Biochemist: The target is the IncH1 plasmid conjugative transfer protein Orf9, from Enterobacteriaceae: MTYVLKDNRNNEARVDYTFIVNEQSPMEISVTPKYSNKFMRAPLDLSLRSSVKLAHSADSIDNVTFKLNGKPVDGGKNYWSQTFENIMEGSYKLEMDVVSTQGQRGVVVVDFDVIPNTPPYM

The starting binder is this nanobody: QVQLQESGGGLVQAGGSLRLSCAVSGSFFRIISVDWYRQAPGKQRELVASLDEDFPTKYADSVKGRFTITRDNAKNTVYLQMNSLKPEDTAVYYCHAELLGDERNLEPFNYWGQGTQVTVSS

How does it sit?

Structural biologist: Numbering each chain sequentially, the nanobody's Asp35, Asp52 and Glu98 form salt bridges with a basic pair on the target, Lys34 and Arg49, against which its Phe55 also rests. Other side chains gather around target Tyr35 and Trp80. All structures and binding changes here are computed predictions, not laboratory measurements. Each mutant is compared with the parent, the best design so far.

Biochemist: Nanobody Asn105, in CDR3, grazes target Val52 and Leu54. What's the predicted effect of Asn105→Leu on binding?

Structural biologist: Negative. Leucine only brushes target Val52 and Tyr79, and such faint contacts don't explain the decline.

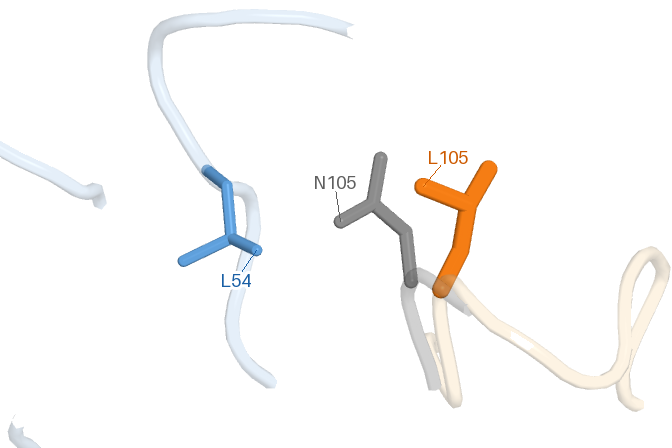
Asn105→Leu beside target Leu54, with the old side chain gray, the new one orange and the target blue. Only one of the repeated predictions is pictured each time, with dashes for its possible hydrogen bonds; a bond that most other predictions lack is treated as absent in the text.

Biochemist: Nanobody Ser50 hydrogen-bonds to target Tyr35, and its Leu100 lies against target Trp80. Is Ser50→Thr + Leu100→Asn predicted to strengthen or weaken binding?

Structural biologist: To weaken it greatly. No reliable pose emerges. Crowding at the tyrosine or lost hydrophobic contact with the tryptophan could be responsible.

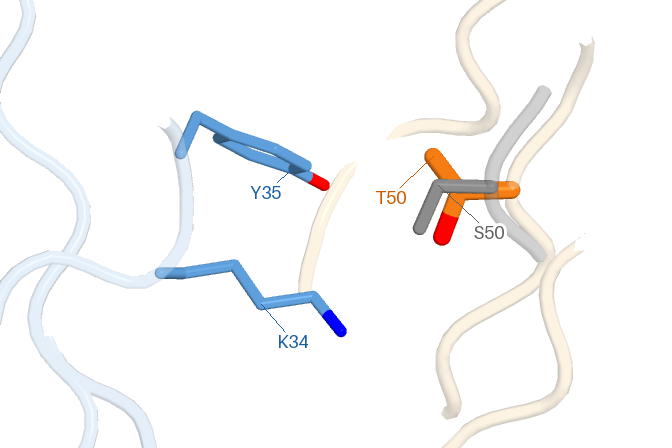
Ser50→Thr with target Lys34 and Tyr35.

Biochemist: Asp52, in CDR2, pairs with target Arg49. Does Asp52→Trp compromise recognition?

Structural biologist: Yes, predicted recognition suffers badly, and the nanobody's placement becomes uncertain. Trading a complementary charge for a bulky ring probably suits this basic patch poorly.

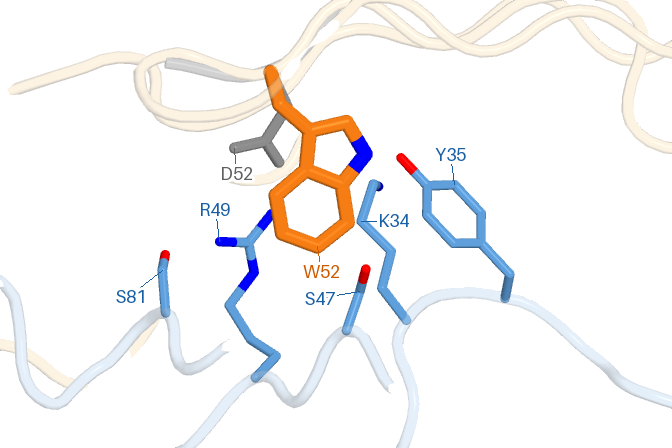
Asp52→Trp laid onto the parent's pose, near target Lys34, Tyr35 and Arg49.

Biochemist: Pro108, in CDR3, rests on target Arg49 and Ser51. What's the predicted effect of Pro108→Phe?

Structural biologist: Positive, and this becomes the parent. Phenylalanine keeps those contacts, reaches target Ser50 and Trp80, and makes a backbone hydrogen bond to target Ser51. Proline lacks a backbone NH, so replacing it may help alongside the added packing. Elsewhere, nanobody Asp52 and Asp54 gain salt bridges to the basic pair, while some contacts with target Tyr35 and Trp80 drop away.

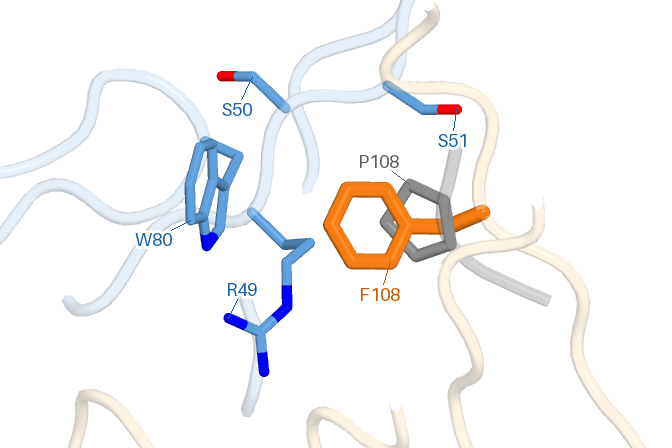
Pro108→Phe with target Arg49, Ser50, Ser51 and Trp80.

Biochemist: Nanobody Ser33 hydrogen-bonds to target Lys34, and its Phe55 covers target Lys34, Ser47, Arg49 and Ser81. Should Ser33→Glu + Phe55→Thr strengthen or weaken binding?

Structural biologist: It's predicted to weaken it sharply, leaving no trustworthy pose. Losing the broad ring or adding another acid might be the cause; their effects can't be separated.

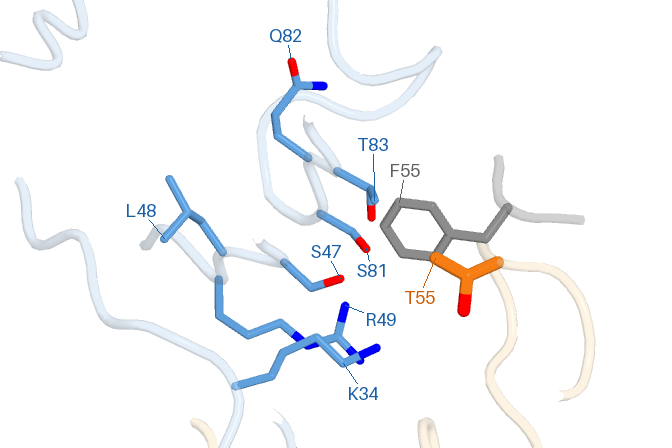
Phe55→Thr with target Lys34, Ser47, Arg49 and Ser81.

Biochemist: Does Ser33→Asp alone, replacing that hydrogen-bond partner of target Lys34, compromise recognition?

Structural biologist: Yes, severely, in the prediction. Aspartate forms a salt bridge with the lysine, but nanobody Glu98 loses its own, and nanobody Glu107 loses a backbone hydrogen bond with target Val52. An extra acid seems to compete for a lysine that already has enough partners.

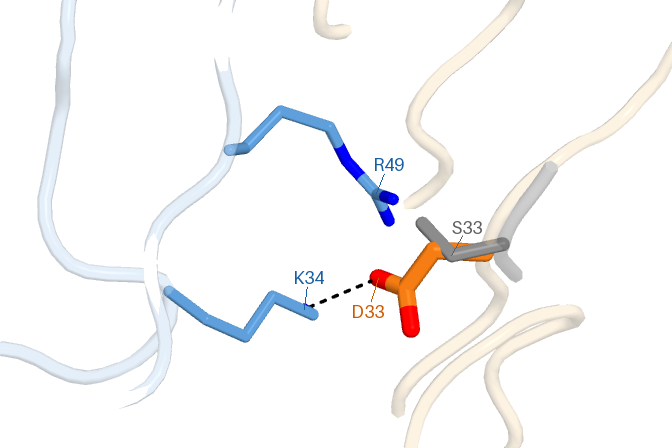
Ser33→Asp with target Lys34 and Arg49.

Biochemist: Nanobody Asp52 now bridges to both target Lys34 and Arg49. What's the expected effect of Asp52→Thr?

Structural biologist: Strongly negative. Threonine merely skims those residues and target Tyr35, and nanobody Asp54 loses its hydrogen bond to target Asn78. With small and large neutral replacements both faring badly, the charge probably matters.

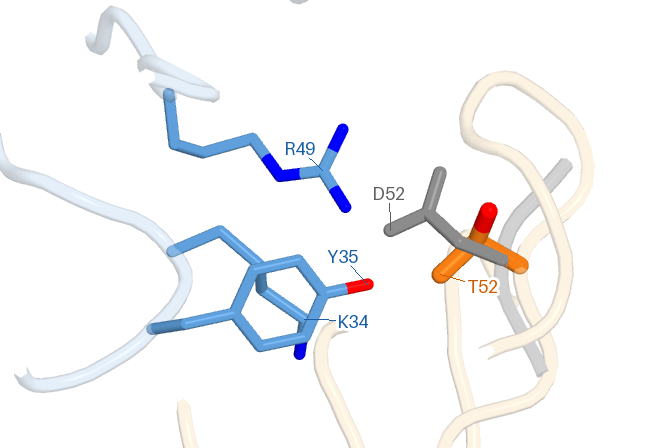
Asp52→Thr, with the parent laid onto the new pose, near target Lys34, Tyr35 and Arg49.

Biochemist: Lys58, in CDR2, leans on target Tyr35. Is Lys58→Glu predicted to strengthen or weaken binding?

Structural biologist: To weaken it greatly, with no dependable pose. Lysine's long hydrocarbon stem may suit the ring, and another acid may be unwelcome in an already acidic loop.

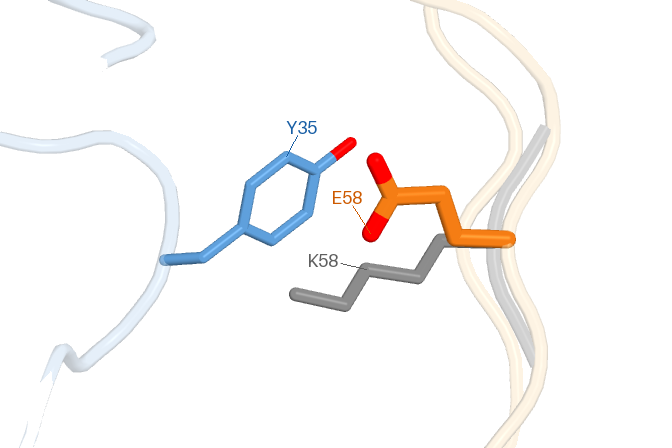
Lys58→Glu laid onto the parent's pose, beside target Tyr35.

Biochemist: Nanobody Leu106 touches target Ile61, Tyr79 and Trp80, with backbone bonds to Ser51 and Val52. Nanobody Phe108 spans target Arg49 through Ser51, plus Trp80. Does Leu106→Ala + Phe108→Leu compromise recognition?

Structural biologist: No, predicted recognition improves, and both mutations enter the parent. Ala106 still bonds to target Val52 and touches both rings. Leu108 retains target Arg49 and Ser51, including the backbone bond, while nanobody Leu100 regains target Trp80. Smaller side chains may let CDR3 settle better, though neither mutation can be credited alone.

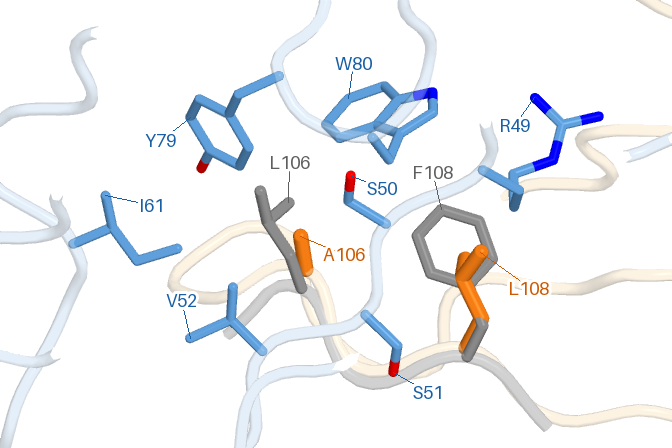
Leu106→Ala + Phe108→Leu with target Arg49, Ser51, Val52, Ile61, Tyr79 and Trp80.

Biochemist: In this parent, Ile32 of CDR1 contacts target Trp80. What's the predicted effect of Ile32→Leu?

Structural biologist: Neutral, so isoleucine stays. Leucine keeps that contact and also reaches target Arg49. A similarly sized hydrophobic residue apparently does the same job.

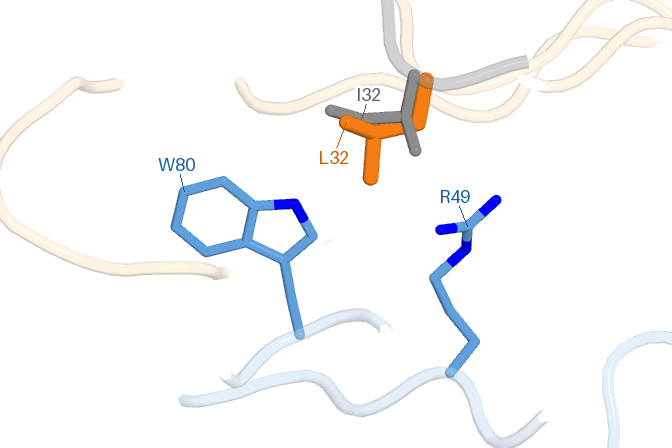
Ile32→Leu with target Arg49 and Trp80.

Biochemist: Ile32→Leu + Pro56→Tyr combines that swap beside target Trp80 with replacing a CDR2 proline that hardly reaches target Tyr35. Stronger or weaker binding?

Structural biologist: Predicted to be much weaker, without a convincing pose. Since Ile32→Leu alone is neutral, suspicion falls on Pro56→Tyr or the combination. Proline may hold CDR2 in shape.

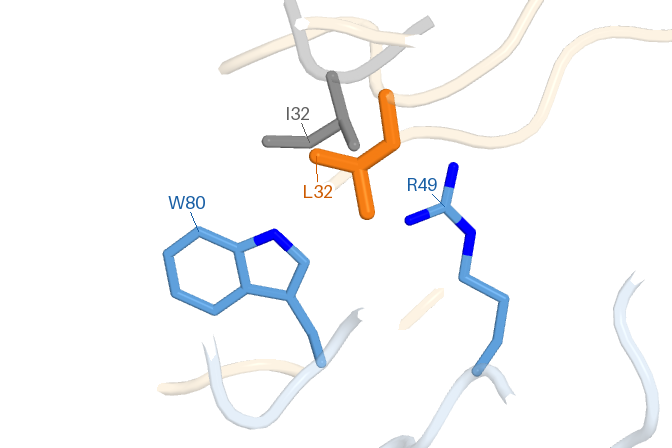
Ile32→Leu in the double mutant, with target Arg49 and Trp80.

Biochemist: Nanobody Asp35 forms a salt bridge with target Lys34. Does Asp35→Val compromise recognition?

Structural biologist: Yes, the computed loss is large. Valine finds no lasting contact, nanobody Ser33 and Phe55 let go of the lysine, and framework Leu47 leaves target Tyr35. The aspartate likely organizes this whole patch.

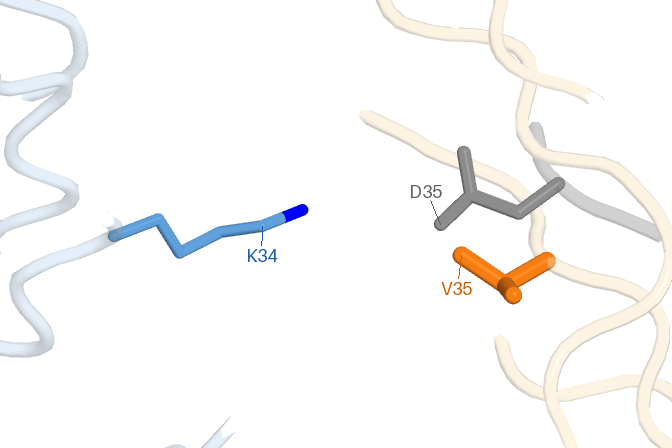
Asp35→Val beside target Lys34.

Biochemist: Back at nanobody Ile32, against target Trp80, what's the predicted effect of Ile32→Trp?

Structural biologist: Strongly negative, and the complex can't be placed reliably. Given that leucine is tolerated, tryptophan is probably too bulky.

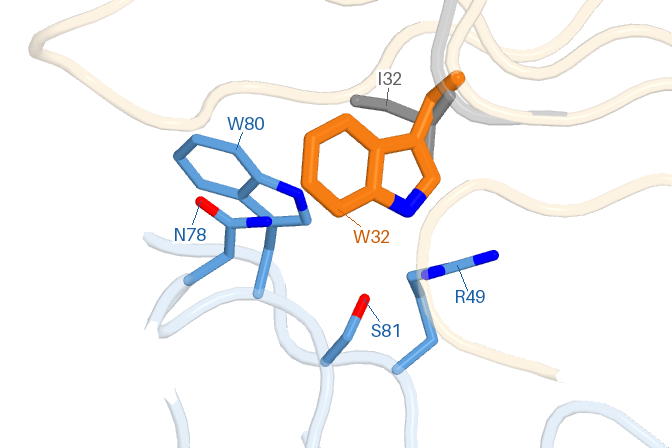
Ile32→Trp laid onto the parent's pose, near target Arg49, Asn78, Trp80 and Ser81.

Biochemist: Glu103, in CDR3, has no consistent target partner. Does Glu103→Met strengthen or weaken binding?

Structural biologist: Neither; predicted binding stays about the same, and the parent stands. Methionine finds no partner either, which plausibly explains the indifference.

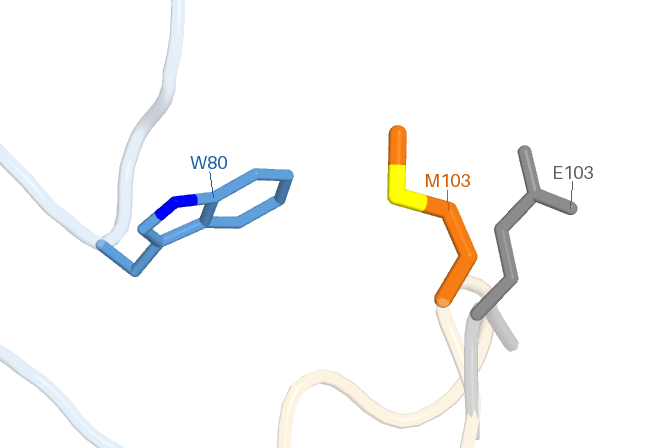
Glu103→Met with target Trp80.

Biochemist: Nanobody Arg104 touches target Ser60 and bonds backbone to backbone with Ile61. Its neighbor Asn105 now rests on target Leu54 and Ile61. Does Arg104→Tyr + Asn105→Asp compromise recognition?

Structural biologist: No, modelled recognition is essentially unaffected, and neither mutation is kept. Tyrosine preserves arginine's contacts, while aspartate retains only target Leu54. The backbone bond presumably cares little about the side chain.

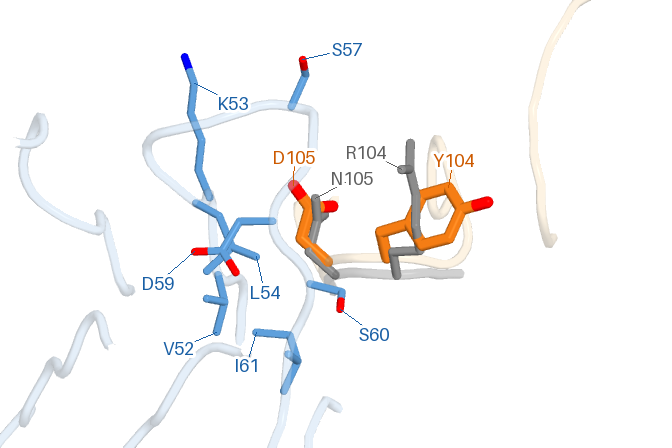
Arg104→Tyr + Asn105→Asp with target Leu54, Ser60 and Ile61.

Biochemist: Nanobody Asp35 pairs with target Lys34, and its Ala106 meets target Val52, Tyr79 and Trp80. What's the predicted effect of Asp35→Glu + Ala106→Leu?

Structural biologist: Negative. Glutamate keeps the salt bridge, and leucine adds target Ile61 to alanine's contacts, so the contacts don't explain it. Either longer side chain might strain the fit.

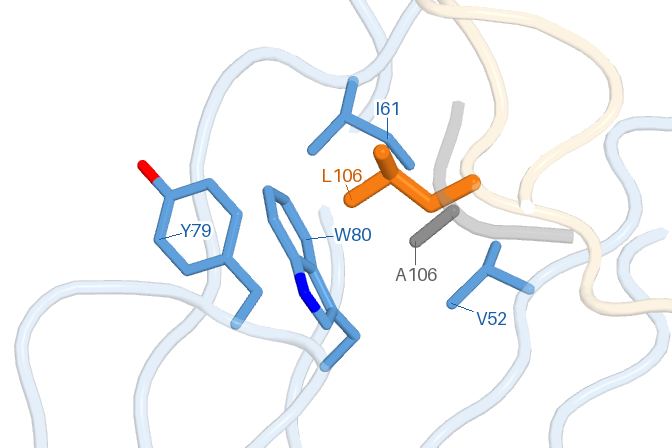
Ala106→Leu with target Val52, Ile61, Tyr79 and Trp80.

Biochemist: Which design comes out best overall?

Structural biologist: The starting nanobody with Leu106→Ala + Pro108→Leu. Its interface is confidently modelled, and its predicted binding is far better than the start's: QVQLQESGGGLVQAGGSLRLSCAVSGSFFRIISVDWYRQAPGKQRELVASLDEDFPTKYADSVKGRFTITRDNAKNTVYLQMNSLKPEDTAVYYCHAELLGDERNAELFNYWGQGTQVTVSS

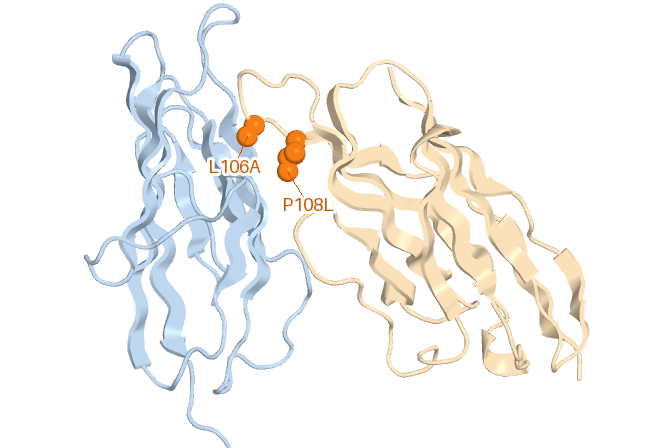
The final complex, with the target pale blue, the nanobody pale orange and its changed side chains, Ala106 and Leu108, as orange spheres.

Biochemist: So what does this target want from a binder?

Structural biologist: The predictions favor meeting target Lys34 and Arg49 with the nanobody's acidic Asp35, Asp52 and Glu98, alongside a small, neutral Ser33 and probably the ring of Phe55. Target Trp80 suits medium aliphatic partners, such as isoleucine or leucine at nanobody position 32 and leucine at 100. Near target Tyr35, they favor keeping nanobody Lys58 and likely Pro56. CDR3 does best making backbone bonds to target Ser51, Val52 and Ile61, with alanine at its position 106 paired with leucine at 108.

The changes to avoid on the nanobody are removing the acids at 35 or 52, adding acids at 33 or 58, and putting tryptophan at 32. A new salt bridge or extra packing doesn't by itself promise better predicted binding.